Engineer: This site on an alphaproteobacterial acyl-CoA thioester hydrolase mixes positively charged side chains, nonpolar strand residues and glycine-containing loops. A binder has to make up for the water it strips from the polar groups. Ours is a nanobody.

Target: MPHIHSLRVYYEDTDMAGIVYYANYLKFIERGRSEWVRDLGVDQNALKDEQGIVFAVRRVEADYLAPARLDDLLDVETRLVQVKGASFVMEQRVMRGERVLFAARVVVATMTTDGRPARIPAYIRARM

Starting binder: EVQLVESGGGLVQAGGSLRLSCVASGITGGLKYMAWYRQPPGNERDWVATIVGEATFYADSVKGRFTVSRDNAKNTLYLQMNSLEPEDTATYYCWDGYSEIWGQGTLVTVSS

Modelled complex:
């Protein structure tokens, strides 16, 4: 089942056309990924401090399909679609009800803090 | 299908220089997340350098001597190796971070 993170559109999210500024969809899906990781039981601060490993977004491919407006209630859907040795791929959608407003494919790499590609720790991979 | 082909290896005396190339095919969107590794004889594969976007990262053992770069128009990743030491003797591999595909490697031998 895909992970859902819900949010409301506020004034700060919109532009002069009265719709969500396009870059803010990236912020919405970031929150979705953060909550997904938390629900796996992964503490990203501990992962960094104890193992020197961080998750880093390396590519986002996105389609802007329909506008969102002030006071809309949105669901950020996050689905894991591929797991590799040192990265994983997610498909994320921002939805108003059943209508998809924004869709993205996101590549997340596992890396050490000094820039070495790192394997996904086995205990994390097992929970994915 | 992603394919990576390394070249530029050879025999060089200590203190010398070599430039390795890794020609990539099947990659869309450019060479945005790539790395170099090396495998010394009888040892495990070690990380050498990463290029991601405009950022570069290096293993401590090669900092100041090796430089990673790319030419997206030629789909080629480079590793410039200066001040080579016998300990740099290894088969060098390039790695694509998106596909996680390895090249077949190019041998560098540094003689005393």
């Amino acid at each position: 089942m895909p992970h859902i993170h819900s949010l409301r559109v506020y004034y700060e999210d919109t532009d002069m056309a009265g719709i969500v500024y396009y870059a803010n969809y990236l912020k919405f899906i970031e929150r979705g990924r953060s909550e997904w990781v938390r629900d796996l039981g992964v503490d990203q601060n501990a992962l960094k401090d104890e193992q020197g490993i961080v998750f880093a977004v390396r590519r986002v491919e996105a389609d802007y399909l329909a506008p969102a407006r002030l006071d809309d209630l949105l669901d950020v859907e996050t689905r894991l679609v591929q797991v590799k040795g040192a990265s994983f791929v997610m498909e994320q959608r921002v939805m108003r009800g059943e209508r998809v407003l924004f869709a993205a494919r996101v590549v997340v790499a596992t890396m050490t803090t000094d820039g070495r590609p790192a394997r996904i720790p086995a205990y994390i991979r097992a929970r994915m | 299908e992603v394919q990576l082909v390394e070249s530029g290896g050879g025999l060089v005396q200590a203190g010398g220089s070599l430039r390795l190339s890794c020609v990539a095919s099947g990659i869309t969107g450019g060479l945005k997340y790539m790395a170099w590794y090396r495998q010394p004889p009888g040892n495990e594969r070690d990380w050498v350098a990463t290029i991601v976007g405009e950022a570069t990262f290096y293993a401590d053992s090669v900092k100041g001597r090796f430089t990673v770069s790319r030419d997206n128009a030629k789909n080629t990743l480079y590793l410039q190796m200066n001040s080579l030491e016998p300990e740099d003797t290894a088969t060098y591999y390039c790695w694509d971070g998106y596909s996680e595909i390895w090249g077949q490697g190019t041998l560098v031998t540094v003689s005393s």

Analyst: All structures and binding outcomes here are computed, not measured. Numbering is sequential along each chain, not by an antibody scheme. Substituted residues are the binder's, and the residues they touch are the target's.

Engineer: The first step is Tyr33Trp/Phe57Tyr. In CDR1, Tyr33 rests against Arg58, Ala109 and Pro117; in CDR2, Phe57 meets Asp114 and Gly115. Does the variant still hold on as well?

Analyst: Yes, and it is predicted to hold better, becoming the running best. Trp33 trades Pro117 for Ser87 and Tyr57 keeps the same partners, while binder Glu100 loses its Ser87 hydrogen bonds and Ala86 packing. The larger indole may cover the strands better, but the contacts don't clearly explain the gain.

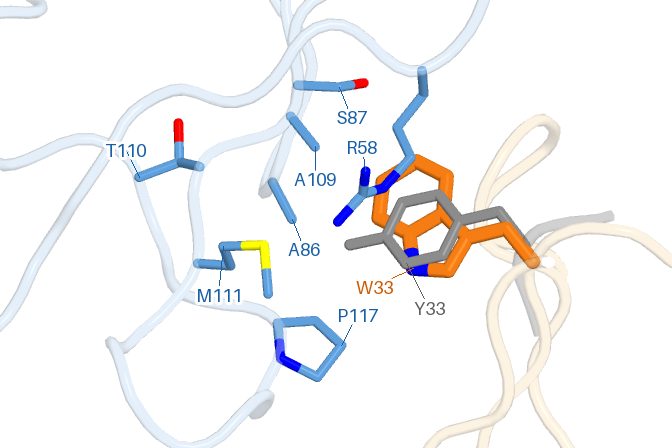
Tyr33Trp near target Arg58, Ser87 and Ala109, with the old side chain gray, the new orange and target residues blue. These views use one predicted model apiece and draw its polar contacts as dashes; the text counts only contacts that most of the models share.

Engineer: In CDR3, Tyr98 lies against Arg58, Arg59 and Val107, hydrogen-bonding to Arg58's backbone and, through its own backbone, to Lys84. Glu100 touches Lys84 and bonds to the Gly85 and Ala86 backbone. Is Tyr98Ser/Glu100Pro expected to increase affinity?

Analyst: No; a large decrease is expected, with no reliable binding arrangement. Losing both ring and carboxylate probably loosens CDR3's grip.

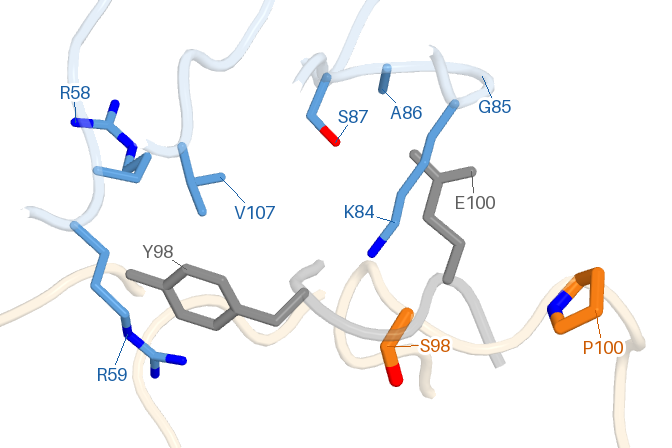
Tyr98Ser/Glu100Pro overlaid on the earlier pose, near target Arg58 and Gly85.

Engineer: Trp95, also in CDR3, covers Ala86 and Pro117. What would you expect from Trp95Asp/Tyr98Asp?

Analyst: Expect much weaker binding. The binder finds no convincing placement, perhaps because short, charged aspartates cannot replace aromatic packing.

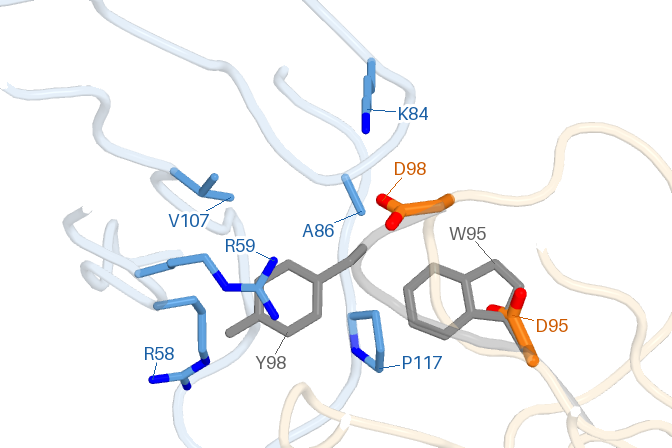
Trp95Asp/Tyr98Asp overlaid on the earlier pose, near target Arg58 and Pro117.

Engineer: CDR2's Thr50 hydrogen-bonds to the backbone of Gly115, a residue Tyr57 also touches. Tell me plainly whether Thr50Phe/Tyr57Gln helps or harms.

Analyst: It harms predicted binding severely, leaving the pose uncertain. Phenylalanine cannot make threonine's bond, and glutamine may cover that loop poorly.

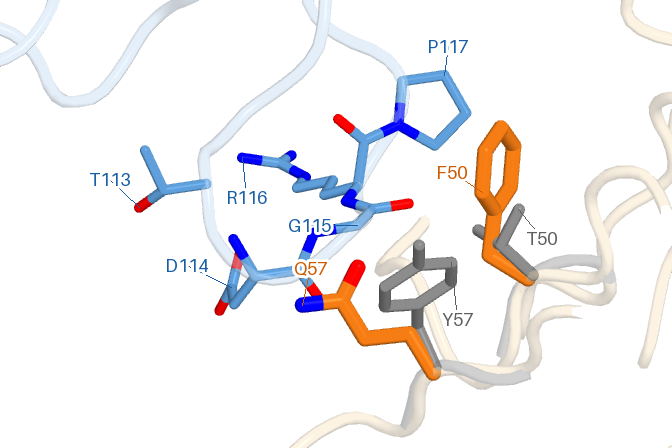
Thr50Phe/Tyr57Gln overlaid on the earlier pose, near target Asp114 and Gly115.

Engineer: Consider Val52Asp/Glu100Phe. CDR2's Val52 leans on Arg58, and Glu100 holds the Gly85 loop. Does this raise, lower or preserve binding?

Analyst: It lowers modelled binding sharply, and no dependable complex emerges. Forfeiting glutamate's hydrogen bonds or burying a charge at 52 could be responsible.

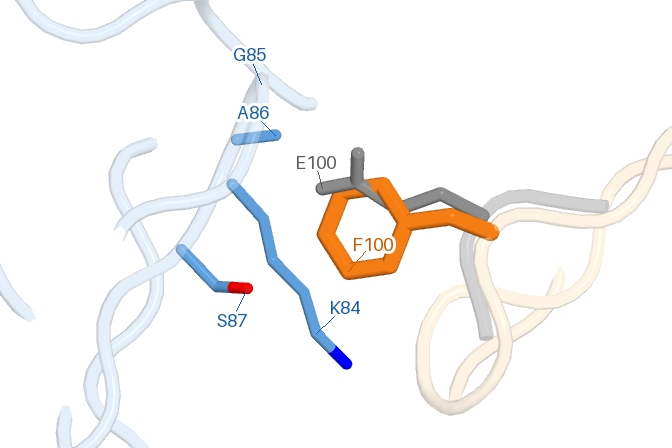
Glu100Phe overlaid on the earlier pose, near target Gly85 and Ala86.

Engineer: Tyr57 meets Asp114 and Gly115, Tyr98 spans Arg58, Arg59 and Val107, and Ser99 grazes Lys84. What happens with Tyr57Leu/Tyr98Gly/Ser99Lys?

Analyst: Predicted binding gets much weaker, without a trustworthy pose. Removing two rings while adding positive charge near target Lys84 may be too costly.

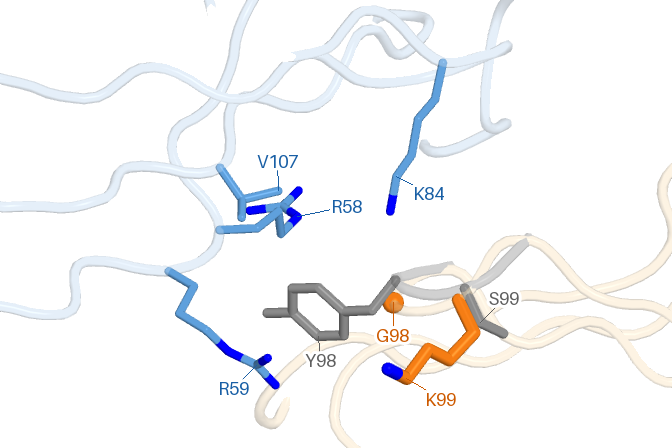
Tyr98Gly/Ser99Lys overlaid on the earlier pose, near target Arg58 and Lys84.

Engineer: CDR1's Lys32 sits near the like-charged Arg59, while Val52 and Tyr98 both touch Arg58. Does Lys32Asp/Val52Phe/Tyr98Gly hold on as well as the running best?

Analyst: Yes, and better in the prediction, so all three carry forward. Asp32 forms a salt bridge with Arg59, Phe52 reaches Ala56, Arg58, Ala109 and Met111, and Gly98 keeps the backbone bond to Lys84. Binder Trp33 gains Ala86, Met111 and Pro117. Charge pairing and fuller nonpolar packing probably outweigh the lost tyrosine.

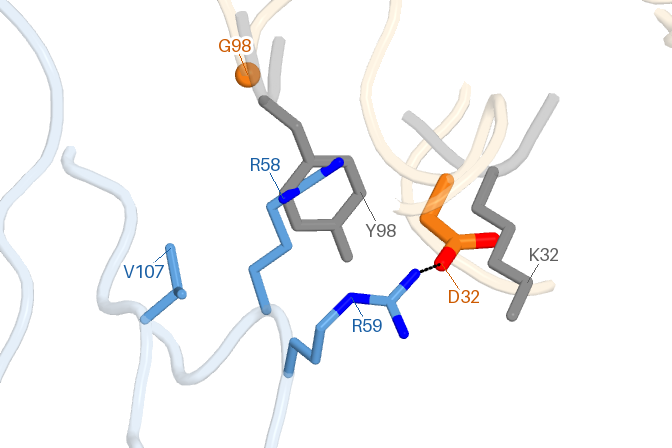
Lys32Asp/Tyr98Gly with target Arg58, Arg59 and Val107.

Engineer: Gly98 has only that Lys84 bond, and Glu100 now bonds to the backbone of Gly85, Ala86 and Ser87. Is Gly98Tyr/Glu100Met expected to increase affinity?

Analyst: No; a large decrease is expected. Tyr98 regains Arg58 and Val107, but binder Ala35 loses Pro117 and framework Trp47 loses Asp114. Met100 touches the loop without hydrogen-bonding to it, plausibly a major cost.

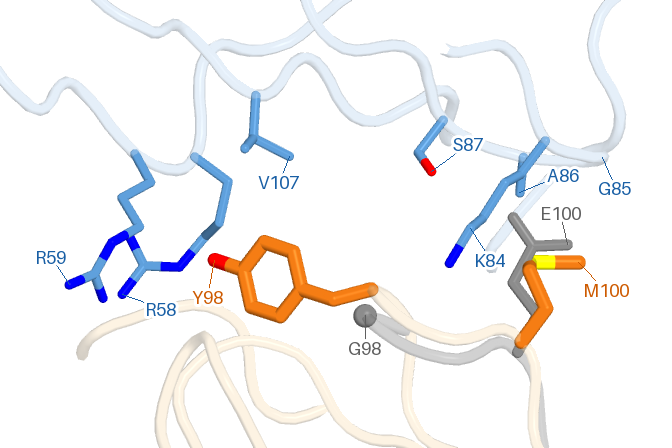
Gly98Tyr/Glu100Met with target Arg58, Val107 and Lys84 through Ser87.

Engineer: Phe52 covers Ala56, Arg58, Ala109 and Met111; Tyr57 now meets Met111 besides Asp114 and Gly115. What would you expect from Phe52Val/Tyr57Phe?

Analyst: Expect weaker binding. Val52 only brushes Met111, and binder Phe57 and Trp33 lose it. Uncovering that methionine probably outweighs a new bond from binder Glu100 to Ser87.

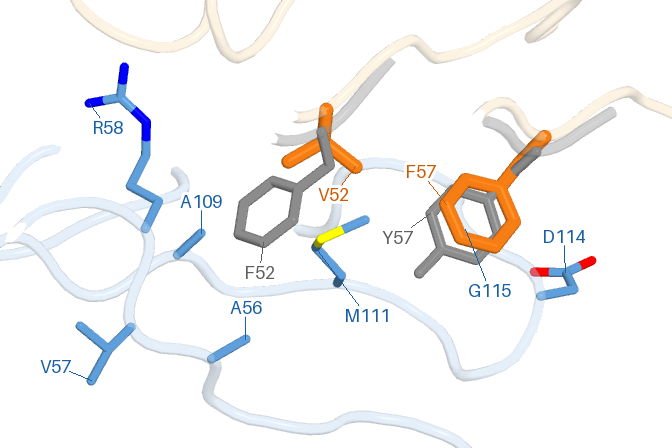
Phe52Val/Tyr57Phe with target Ala109, Met111 and Asp114.

Engineer: Asp32 pairs with Arg59, and Tyr57 retains its three partners. Does Asp32Glu/Tyr57Leu help or harm?

Analyst: It harms predicted binding. Glu32 moves the salt bridge to Arg58, adding packing and a backbone hydrogen bond there, while Leu57 touches only Gly115. The reduced coverage at 57 seems the likelier cause.

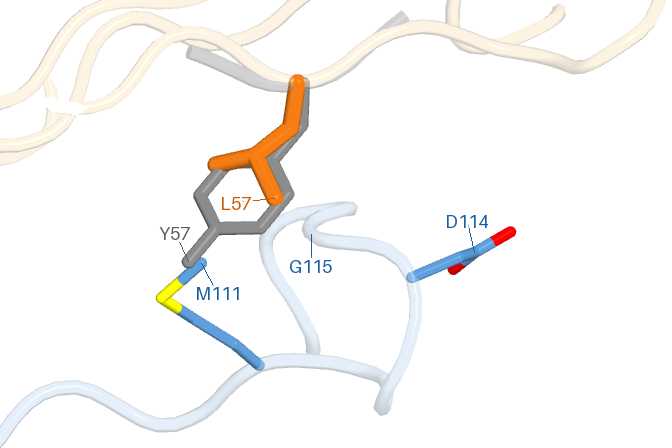
Tyr57Leu with target Met111, Asp114 and Gly115.

Engineer: Consider Gly53Lys/Ala55Arg, at CDR2 positions with no consistent target contact. Does it raise, lower or preserve binding?

Analyst: It raises computed binding and becomes the running best. Lys53 hydrogen-bonds to Val57's backbone and lies along Arg58, while Arg55 finds no lasting partner. Lysine's reach probably helps, though this step doesn't isolate it.

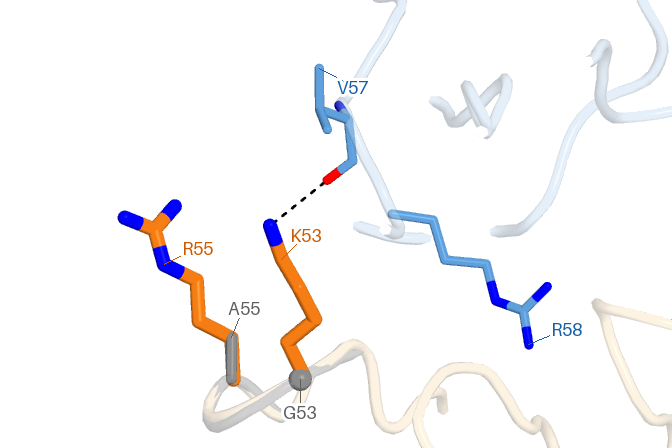
Gly53Lys/Ala55Arg with target Val57 and Arg58.

Engineer: Phe52 covers the Met111 patch, Lys53 holds Val57, and Glu100 grips the Gly85 loop. What happens with Phe52His/Lys53Leu/Glu100Asp?

Analyst: Modelled binding gets far weaker, with no credible pose. Histidine is more polar, leucine's side chain cannot hydrogen-bond, and aspartate is shorter; any could contribute.

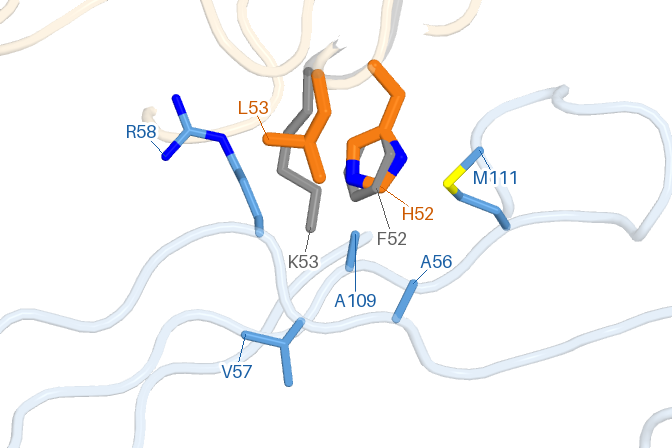
Phe52His/Lys53Leu with target Val57, Arg58 and Met111.

Engineer: With Phe52 on that patch and Gly98 bonded to Lys84, does Phe52Ala/Gly98Ser hold on as well?

Analyst: No, it is predicted to hold far less well. Ser98 adds a hydrogen bond to Arg58, but Ala52 loses steady contact, binder Trp33 leaves Met111, and Lys53 loses its Val57 bond. The phenyl ring may also position its neighbours.

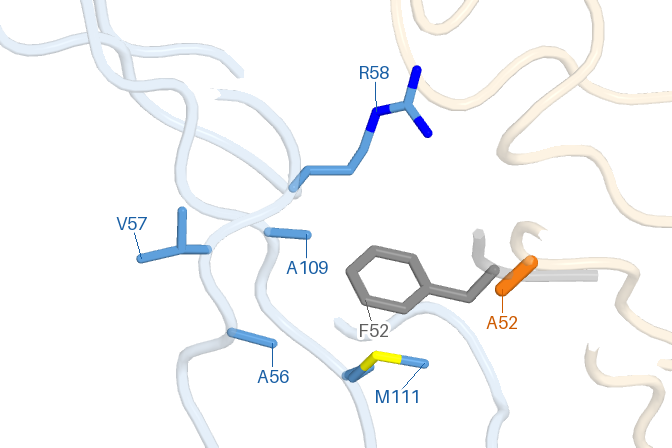
Phe52Ala with target Ala56, Ala109 and Met111.

Engineer: Lys53 and Glu100 both bond to target backbone, while Ser99 skims Lys84. Is Lys53Ser/Ser99Trp/Glu100Met expected to increase affinity?

Analyst: No; a steep drop is expected, and the placement is unresolved. Losing two polar anchors could explain it, as could tryptophan's bulk.

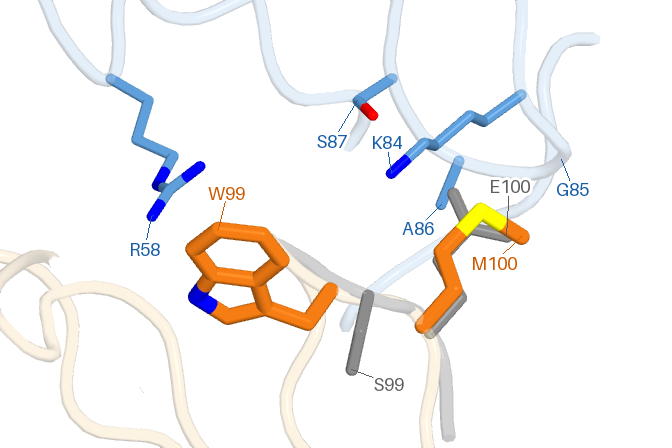
Ser99Trp/Glu100Met overlaid on the earlier pose, near target Lys84 through Ser87.

Engineer: In the running best, Asp32 now pairs with Arg58, which Lys53 touches while bonding to Val57. What would you expect from Asp32Lys/Lys53Gly?

Analyst: Expect weaker binding. Lys32 scarcely reaches Arg58 and Arg59, Gly53 has no stable contact, and binder Glu100 slips off Lys84. The missing salt bridge and backbone bond are the likely costs.

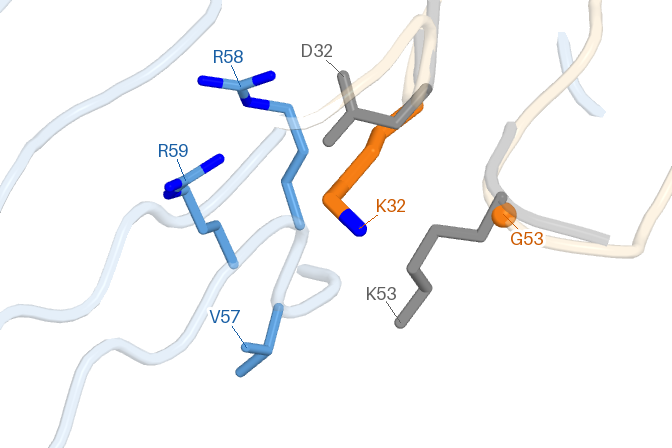
Asp32Lys/Lys53Gly with target Val57, Arg58 and Arg59.

Engineer: CDR1's Gly29 grazes Arg59, and Tyr57 covers Met111, Asp114 and Gly115. Does Gly29Tyr/Tyr57Phe help or harm?

Analyst: Neither, really, in the prediction, so the running best stays. Tyr29 settles against Arg59 while Phe57 loses Met111. The effects may cancel, or both may be small.

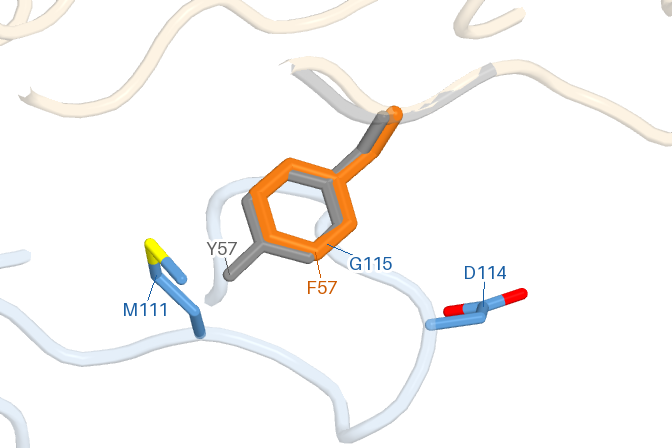
Tyr57Phe with target Met111, Asp114 and Gly115.

Engineer: Which design is best overall?

Analyst: The one carrying Lys32Asp/Tyr33Trp/Val52Phe/Gly53Lys/Ala55Arg/Phe57Tyr/Tyr98Gly, predicted to bind far better than the start, with a confidently modelled interface.

Final binder: EVQLVESGGGLVQAGGSLRLSCVASGITGGLDWMAWYRQPPGNERDWVATIFKERTYYADSVKGRFTVSRDNAKNTLYLQMNSLEPEDTATYYCWDGGSEIWGQGTLVTVSS

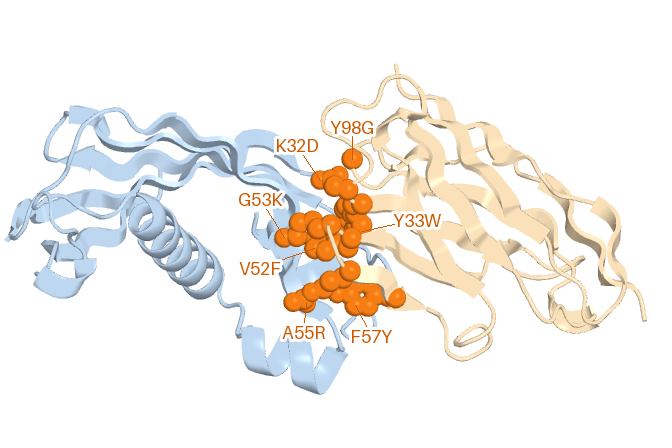
The final complex, with the target pale blue, the binder pale orange and side chains differing from the start as orange spheres.

Engineer: So what does this target want from a binder?

Analyst: Substitutions come in groups here, so individual roles are inferred. The predictions favor aromatic cover around target Met111, from binder Trp33, Phe52 and Tyr57. They favor Asp32 facing target Arg58 and Arg59, and side chains that hydrogen-bond to target backbone: Glu100 to Gly85 through Ser87, Lys53 to Val57, and Thr50 to Gly115. Binder Trp47 and Trp95 add packing on the loops, while glycine suffices at 98 in this combination.

They disfavor small or polar residues at 52, positive charge at 32, and loss of the rings at 57 and 95. Every variant replacing Glu100 is predicted to bind far worse, including the one that keeps its charge.